# Editing a minibinder against the lactose phosphotransferase system repressor

The target is the lactose phosphotransferase system repressor, a bacterial regulator of lactose use.

Target sequence: MIVERLRDADQVGVAELAEATGASEMTVRRDLDHLASRGVLRRVHGGAVPASPSGVEPPFAARATAAIAAKRAIAAAAAELIRDGETVVLDSGTTALELARLLRGRPITVMPLSLHAVRELADDPDVRLLLPGGEPRPGEQALVGPLTLASLRALRFDVAVLSPCAFGLDSGLTAFDLGDAEVKQAALDVAARAIVLADGAKWGRAALARICPADRADVVITDPGAPEDQRAALAERGVLVHVAVPWESR

Starting binder, a helical design of 63 residues: SVAERLRRLVRNMEWLRDRGLMDPDDLRALARLRRRAERAGEATEEDVREAIEVVAEAGRPLQ

The two are predicted to dock like this:
Amino acid sequence: MIVERLRDADQVGVAELAEATGASEMTVRRDLDHLASRGVLRRVHGGAVPASPSGVEPPFAARATAAIAAKRAIAAAAAELIRDGETVVLDSGTTALELARLLRGRPITVMPLSLHAVRELADDPDVRLLLPGGEPRPGEQALVGPLTLASLRALRFDVAVLSPCAFGLDSGLTAFDLGDAEVKQAALDVAARAIVLADGAKWGRAALARICPADRADVVITDPGAPEDQRAALAERGVLVHVAVPWESR
Amino acid sequence: SVAERLRRLVRNMEWLRDRGLMDPDDLRALARLRRRAERAGEATEEDVREAIEVVAEAGRPLQ
């Protein structure tokens, strides 16, 4: 029943399933959690979606337009946490790109790990731009490799802002590409504080390469789509979990 | 540990304070919770829950 509905509908809701089956919402949640533990589906707020293979990365161009209101809200909240005069290493990714756009005009120092973000900041007279070396991945334009690592390891930053494609309470931050994972690990190692940007669709996902445990982050900024029980569990571990609300949802 | 979790939350509250995102009630809670985090054996699960609620309320103005 649940698997067939997911095959046809791309997403199922707890309330929808309870009504269709005659079961309680608690029973439906338990069944969805059981299927999720087996890798059949992935839990989202109020329901479930089909599981994705851990080795398949959604293209950057598709991600750049997906959930754009949520990503902009998350980026705005992150921008408020970055103080003038601070030094920031800014991860690759589409949510981090939205943050790069908001950092324009700020007297801060930024090392972007993406050519997309470099382009946003290159002509800004107020941002002190530090360019890493490295080889950009096609499409992603994420800088990877030994020159990127060398650039990071030469410096110390106040804040690392990470924008993973996959985030989970148990799996932590994971990446599809081994080089990306290595660069994100290095960014964490050279920063005093870590901010993780993860819209609701990123939760409950795991990719091939481990970056760090979920509670390595000092702050996780997300949206209302993130599962409430997972947000609460992370907060209990001492992580600041902020839910940024898109303007049209207020 | 409870103490470690409280210390992490207090550091995050201080971050929000430095941005002007805490009202007078939040600032009083921060002062009290900081003292409890600093003193061995004083941190409780109730302190952690209070810190979580303060952070959630104070963080609402973030855009």
């Amino acid at each position: 029943m649940i698997v067939e509905r997911l095959r046809d509908a791309d997403q199922v809701g707890v309330a929808e399933l309870a009504e269709a089956t005659g079961a309680s919402e608690m029973t439906v949640r338990r069944d969805l959690d059981h299927l999720a533990s087996r890798g059949v589906l992935r839990r989202v707020h109020g329901g479930a979606v089909p599981a994705s293979p851990s080795g398949v990365e959604p293209p950057f161009a598709a991600r750049a337009t997906a959930a754009i209101a949520a990503k902009r809200a998350i980026a705005a909240a992150a921008a408020e946490l970055i103080r003038d005069g601070e030094t920031v290493v800014l991860d690759s990714g589409t949510t981090a790109l939205e943050l790069a756009r908001l950092l324009r005009g700020r007297p801060i120092t930024v090392m972007p790990l993406s050519l997309h973000a470099v382009r946003e900041l290159a002509d800004d007279p107020d941002v002190r731009l530090l360019l890493p070396g490295g080889e950009p991945r096609p499409g992603e334009q994420a800088l990877v490799g030994p020159l990127t690592l060398a650039s990071l390891r030469a410096l110390r930053f106040d804040v690392a802002v990470l924008s993973p494609c996959a985030f989970g309470l148990d799996s932590g931050l994971t990446a599809f590409d081994l080089g990306d994972a290595e660069v994100k690990q290095a960014a964490l190692d050279v920063a005093a504080r870590a901010i993780v940007l993860a819209d609701g669709a990123k939760w409950g996902r795991a990719a091939l390469a481990r970056i760090c445990p979920a509670d390595r982050a000092d702050v996780v900024i997300t949206d209302p789509g993130a599962p409430e029980d997972q947000r609460a569990a992370l907060a209990e571990r001492g992580v600041l979990v902020h839910v940024a609300v898109p303007w049209e949802s207020r | 540990s409870v103490a470690e979790r409280l210390r992490r939350l207090v550091r995050n509250m201080e971050w929000l304070r430095d941005r002007g995102l805490m009202d007078p009630d939040d600032l009083r809670a921060l002062a009290r919770l900081r003292r409890r985090a600093e003193r061995a054996g004083e941190a409780t699960e109730e302190d952690v829950r209070e810190a979580i609620e303060v952070v959630a309320e104070a963080g609402r103005p973030l855009q």

The target's site combines hydrophobic side chains (L81, L240), charged ones (E86, R193, E236) and exposed loop backbone. The binder faces it with its first and third helices and its tail.

All structures and outcomes here are computed predictions, untested by experiment. Each trial edits the template, meaning the best design so far, and is compared with it.

## Trial 1

Problem: The binder takes R to F at position 8, V to F at 48, I to R at 52 and Q to S at 63. R8 hydrogen-bonds to the backbone of target D215, A217 and R237, and I52 rests on target A235 and E236. V48 and Q63 make only glancing contact. Is this positive, negative or null for affinity?

Solution: Negative, the prediction says, so the template stays. No reliable binding arrangement emerges. Phenylalanine cannot replace arginine's hydrogen bonds, a plausible cause, though any of the edits could contribute.

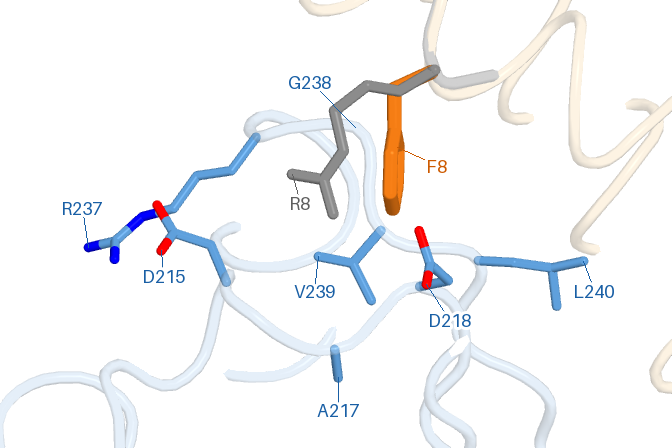
R to F at position 8, overlaid on the template's pose near target D215, A217 and R237, with the old side chain gray, the new one orange and target residues blue. Throughout, dashed lines are the polar contacts of just the one model drawn; some don't hold up in repeat predictions, and the text doesn't count them.

## Trial 2

Problem: The edit is D to E at position 18, where the first helix just grazes target R83. Is this bad news for binding?

Solution: Neither good nor bad, as modelled, and the edit is dropped. The backbone of E18 hydrogen-bonds to target R83, while binder W15 and L62 lose some packing. These changes may cancel out.

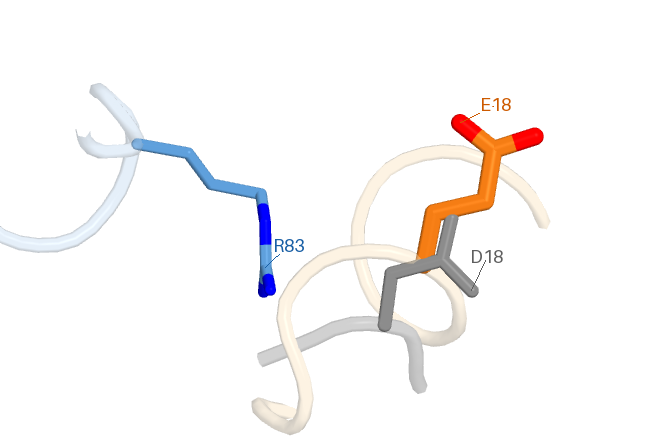
D to E at position 18, beside target R83.

## Trial 3

Problem: The tail takes L to E at position 62 and Q to M at 63. L62 lies against target A77, E80, L81 and H242, while Q63 brushes target R250. Does the binder attach better?

Solution: No, it is predicted to attach about as before, and the template stands. Neither new residue keeps a steady contact, suggesting that the tail's packing is dispensable in this version of the binder.

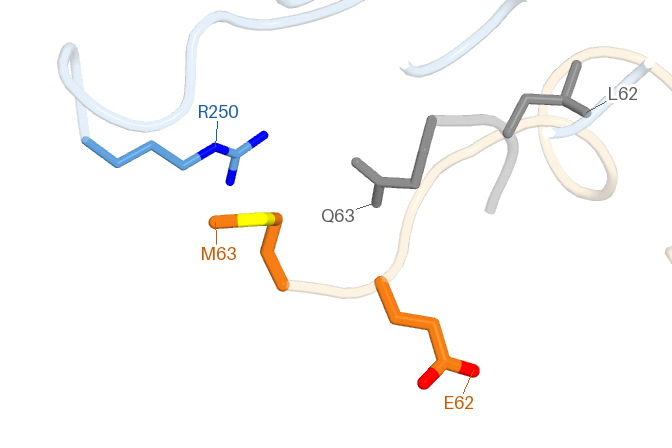
L to E at position 62 and Q to M at 63 near target R250, with the old binder overlaid on the new pose.

## Trial 4

Problem: The edits are R to L at position 5 and Q to D at 63. In the first helix, R5 forms a salt bridge with target E236, hydrogen-bonds to its backbone and leans on target R237. Q63 skims target R250. Is the effect on affinity positive, negative or null?

Solution: Null is the prediction, and neither edit is kept. L5 hardly reaches target R237, and D63 has no steady partner. Binder E45 also stops sitting close to target E236, so reduced repulsion may offset the lost salt bridge.

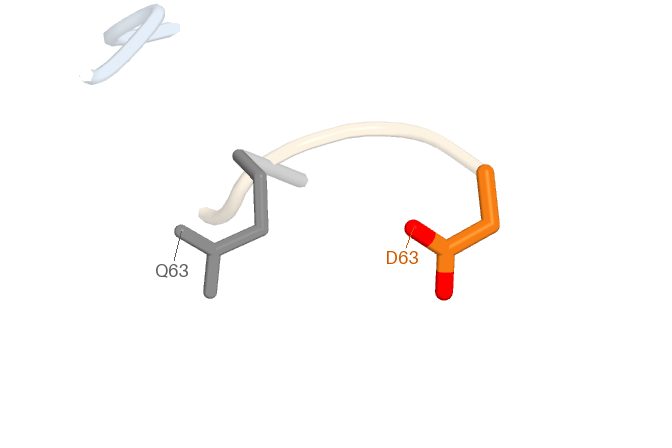
Q to D at position 63, with the old binder overlaid on the new pose and no target residue near enough to draw.

## Trial 5

Problem: This trial combines R to W at position 8, L to N at 16, D to R at 18 and V to I at 55. R8 bonds to the target's backbone, L16 and V55 both touch target L240, and D18 grazes target R83. Is this bad news for binding?

Solution: Yes, it is predicted to be bad news, and the template stays. The binder's placement becomes uncertain. Losing R8's bonds or putting polar asparagine against a leucine could each be responsible.

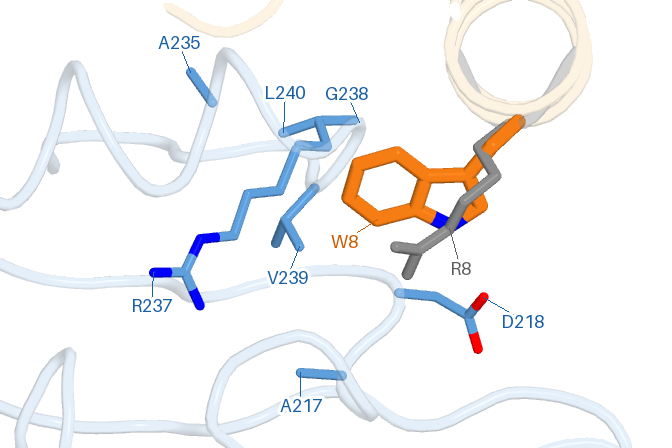
R to W at position 8, overlaid on the template's pose near target A217, D218 and G238.

## Trial 6

Problem: The edits are R to Y at position 19 and L to S at 62. From the first helix, R19 forms a salt bridge with target E86, bonds to the backbone of target L81 and lies along target R83. L62 covers the target patch around L81 and H242. Does the binder attach better?

Solution: No, it is expected to attach less well, so both edits are discarded. There is no trustworthy pose to inspect. Tyrosine cannot keep the salt bridge, which may matter, but its effect is inseparable from the serine's.

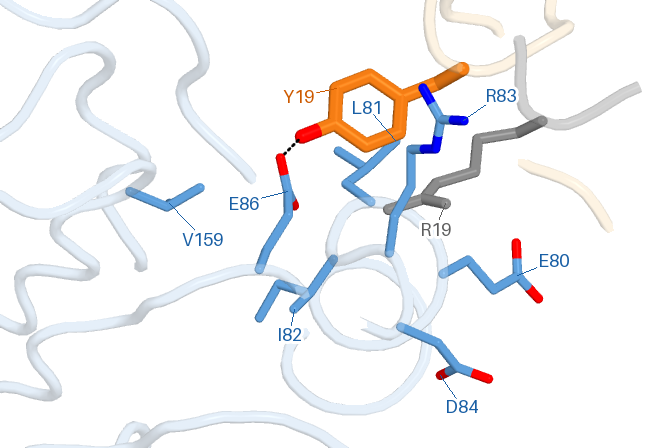
R to Y at position 19, near target L81, R83 and E86.

## Trial 7

Problem: R to M at position 8 replaces the arginine bonded to the target's backbone, and D to K at 18 reverses a charge beside target R83. Is the pair positive, negative or null for affinity?

Solution: Negative, as computed, leaving the template unchanged. The binder finds no dependable placement. Methionine has length but no side-chain hydrogen-bond donor, and K18 might also repel target R83.

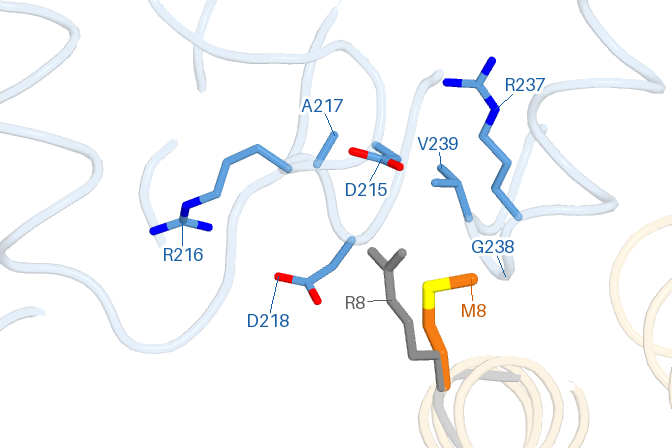
R to M at position 8, overlaid on the template's pose near target D215, A217 and R237.

## Trial 8

Problem: The binder takes R to H at position 8, N to E at 12, W to V at 15 and I to R at 52. R8 bonds to target backbone, and N12 to target R193 and the D218 backbone. W15 covers target L81, R193, I195 and V219, while I52 meets target A235 and E236. Is this bad news for binding?

Solution: Yes, the prediction is unfavorable, and nothing carries forward. With the complex poorly defined, the cause is a guess: histidine may be too short, valine covers less surface, and E12 could repel target D218.

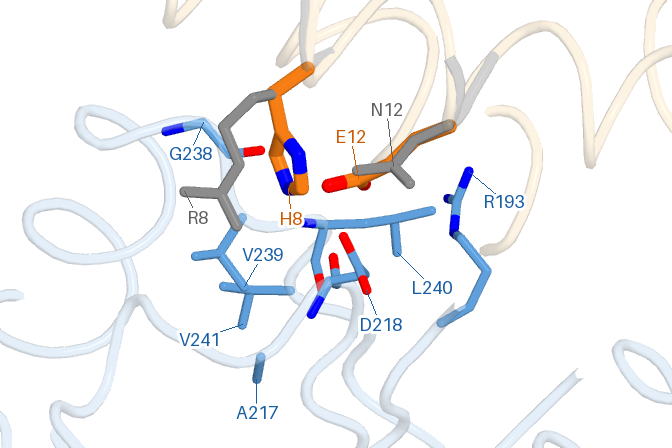
R to H at position 8 and N to E at 12, overlaid on the template's pose near target R193, D218 and G238.

## Trial 9

Problem: The edits are R to A at position 8, R to G at 19, I to M at 52 and L to I at 62. Both arginines bond to target backbone, and R19 also pairs with target E86. I52 and L62 supply packing near target E236 and H242, respectively. Does the binder attach better?

Solution: No, modelled attachment is weaker, and the template holds. No convincing pose appears. Removing two polar anchors is a reasonable suspect, and glycine may also loosen the first helix.

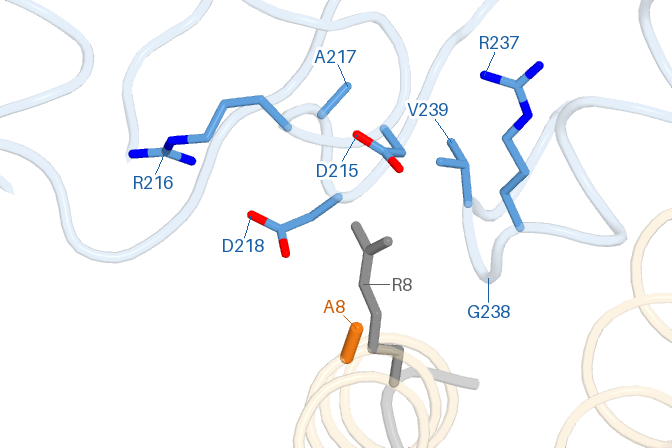
R to A at position 8, near target D215, A217 and R237.

## Trial 10

Problem: The edits are L to Y at position 9 and I to F at 52. L9 sits against target G238, and I52 against target A235 and E236. Are they positive, negative or null for affinity?

Solution: Negative, by prediction, so neither is adopted. The binding geometry is unresolved. One or both rings may be too bulky this close to the target's backbone.

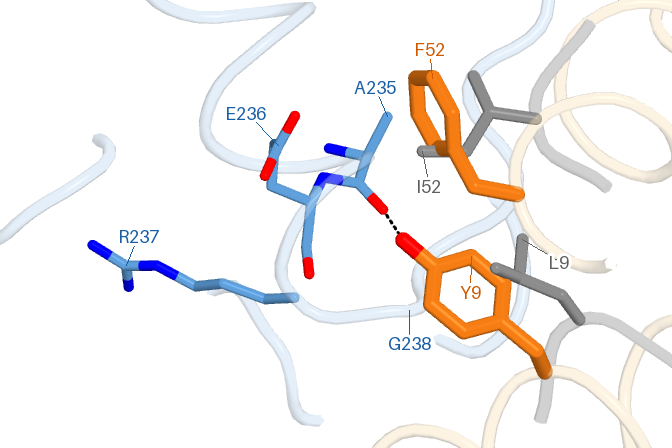
L to Y at position 9 and I to F at 52, beside target A235, E236 and G238.

## Trial 11

Problem: The first helix takes R to K at position 8 and L to T at 9. Both old residues touch target G238, and R8 bonds to the backbone of target D215, A217 and R237. Is this bad news for binding?

Solution: No, it is predicted to be good news, and this becomes the template. K8 keeps the bonds to target D215 and A217, loses the one to R237, and adds a salt bridge with D218 and packing against V239. T9 only grazes target G238. In the tail, Q63 gains a backbone bond to target E80, while binder W15 and L62 shed some packing. Lysine probably suits this acidic, carbonyl-lined spot, though threonine may share the credit.

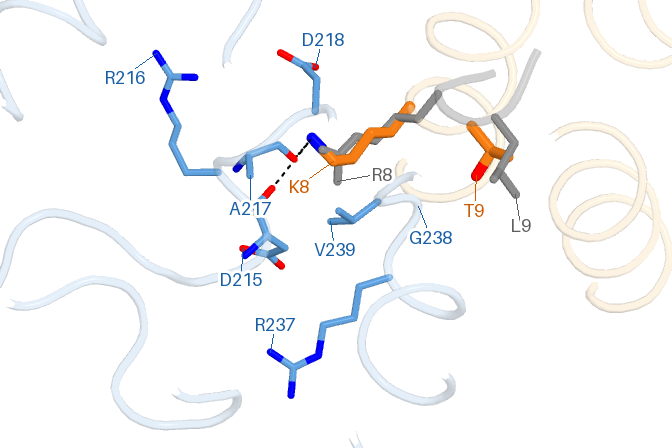
R to K at position 8 and L to T at 9, near target D215, A217, D218 and G238.

## Trial 12

Problem: The edits are R to K at position 5 and L to Y at 62. R5 pairs with target E236 and touches target R237, while L62 now rests on target L81 and H242. Does the binder attach better?

Solution: No, predicted attachment is poorer, and the template remains. The pose is too uncertain to interpret. Lysine might miss arginine's bonding geometry, or tyrosine might fit badly in the tail.

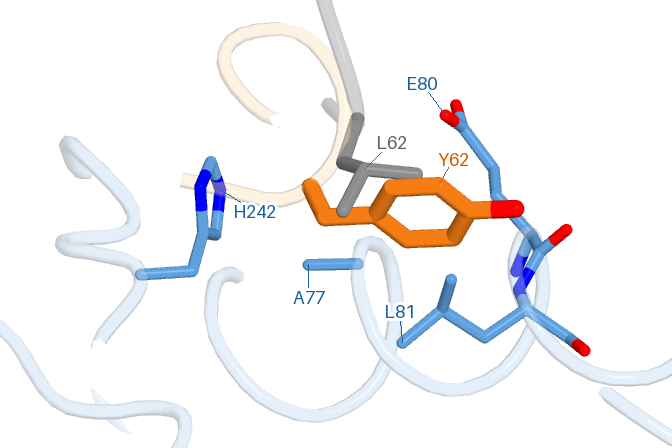
L to Y at position 62, overlaid on the template's pose near target A77, E80, L81 and H242.

## Trial 13

Problem: A lone edit, L to V at position 62, shortens the side chain lying on target L81 and H242. Is it positive, negative or null for affinity?

Solution: Negative in the computation, so leucine stays. The variant has no well-defined placement. Valine may lack the reach, yet glutamate is tolerated here in trial 3, on a different template, so lost packing alone does not explain the result.

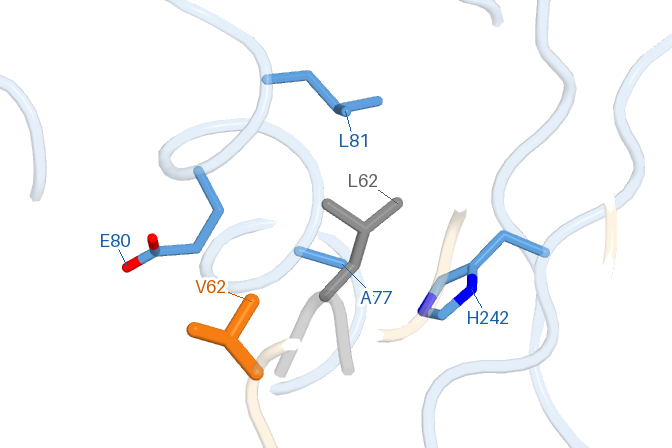
L to V at position 62, near target L81 and H242.

## Trial 14

Problem: The third helix takes V to S at position 55 and R to A at 60. V55 presses against target L240, and R60 just reaches target H242. Is this bad news for binding?

Solution: No, the modelled news is good, and both edits join the template. S55 and A60 contact those same partners only faintly, while binder T9 now settles against target G238. Smaller side chains may let the helices reseat, but the contacts offer no clear explanation.

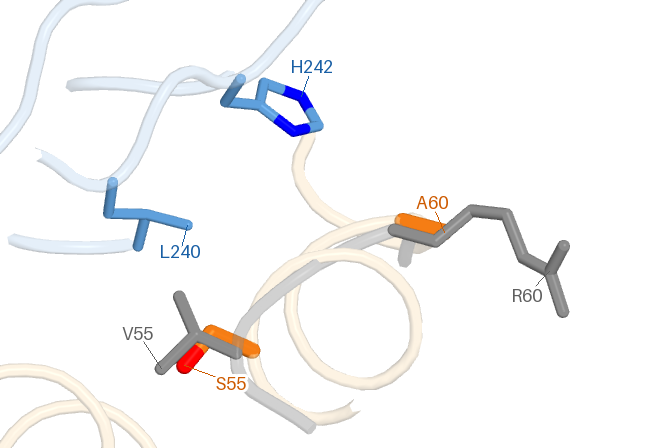
V to S at position 55 and R to A at 60, near target L240 and H242.

## Trial 15

Problem: The edit is G to V at position 59, in the third helix, where the glycine backbone hydrogen-bonds to target H242. Does the binder attach better?

Solution: Yes, it is predicted to attach far better, and V59 enters the template. Valine packs against target L240 and H242, probably filling space that glycine leaves empty, and it may also steady the helix. Elsewhere, binder N12 bonds to target R193, W15 regains target L81, and Q63 pairs backbone to backbone with target V245. Binder R11, N12 and L62 give up some contact.

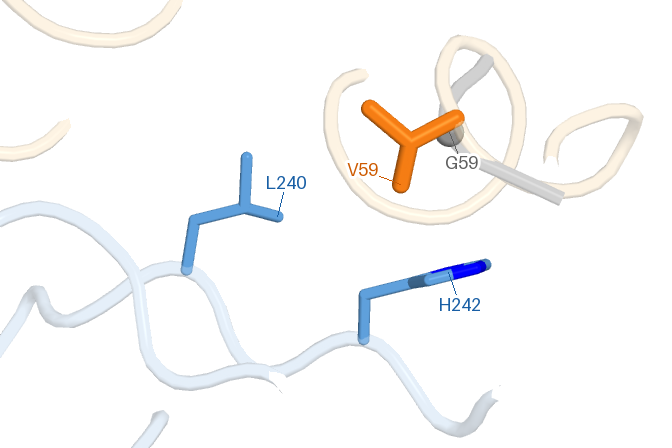
G to V at position 59, beside target L240 and H242.

## Trial 16

Problem: The edits are R to E at position 7, M to L at 22, D to Q at 26 and R to Q at 49. R7 (first helix), M22 (a loop) and D26 (second helix) have no steady target partner. R49, in the third helix, skims target E236. Is the set positive, negative or null for affinity?

Solution: Positive, according to the prediction, and all are kept. Q49 hydrogen-bonds to target E236, while the other new residues stay off the interface. Binder R5 loses its packing on target R237, and binder R11 its backbone bond to target R193. The new bond may help, but so may changes within the binder's own fold.

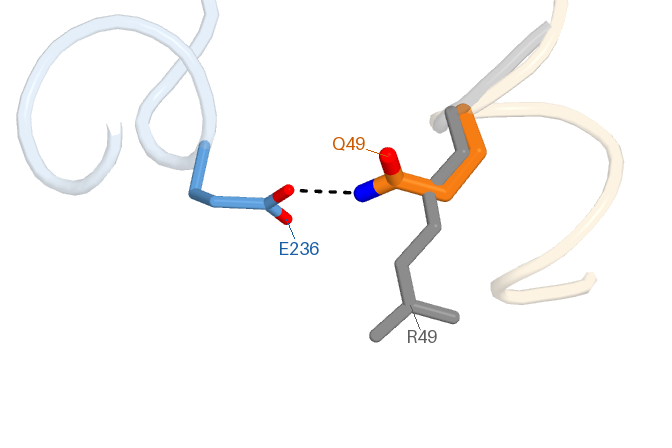
R to Q at position 49, beside target E236.

## What this target wants

The best design is the one from trial 16, predicted to bind far better than the start, with a confidently modelled interface.

Final sequence: SVAERLEKTVRNMEWLRDRGLLDPDQLRALARLRRRAERAGEATEEDVQEAIEVSAEAVAPLQ

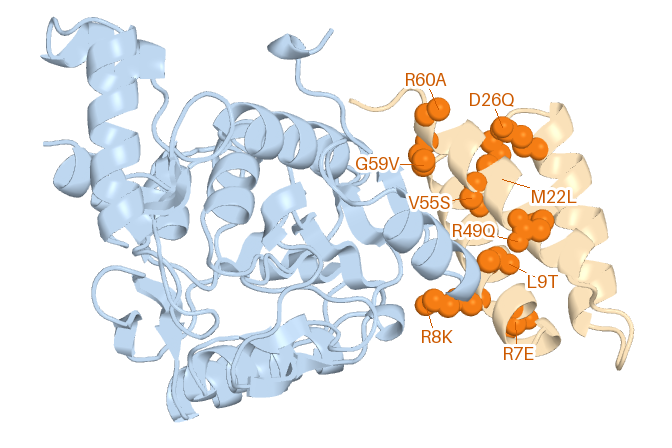
The whole final complex, with the target pale blue, the binder pale orange and side chains that differ from the start as orange spheres.

The predictions favor a first helix with polar anchors. Position 8 suits a positively charged hydrogen-bond donor, with lysine reaching target D218 and the nearby backbone. Binder R5, N12 and R19 engage target E236, R193 and E86, respectively, although R5 appears replaceable. Between them, binder W15 and L16 provide hydrophobic cover for target L81 and L240.

On the third helix, the clearest preference is valine over glycine at position 59, against target L240 and H242. Small residues at 55 and 60 are favored as a pair, while binder Q49 and I52 meet target E236. In the tail, L62 rests on target L81 and H242, and Q63 bonds to the backbone of target V245.

The predictions argue against valine at position 62. More tentatively, since these edits come in groups, they disfavor uncharged residues at 8, aromatic rings at 9 and 52, and giving up the arginine at 19.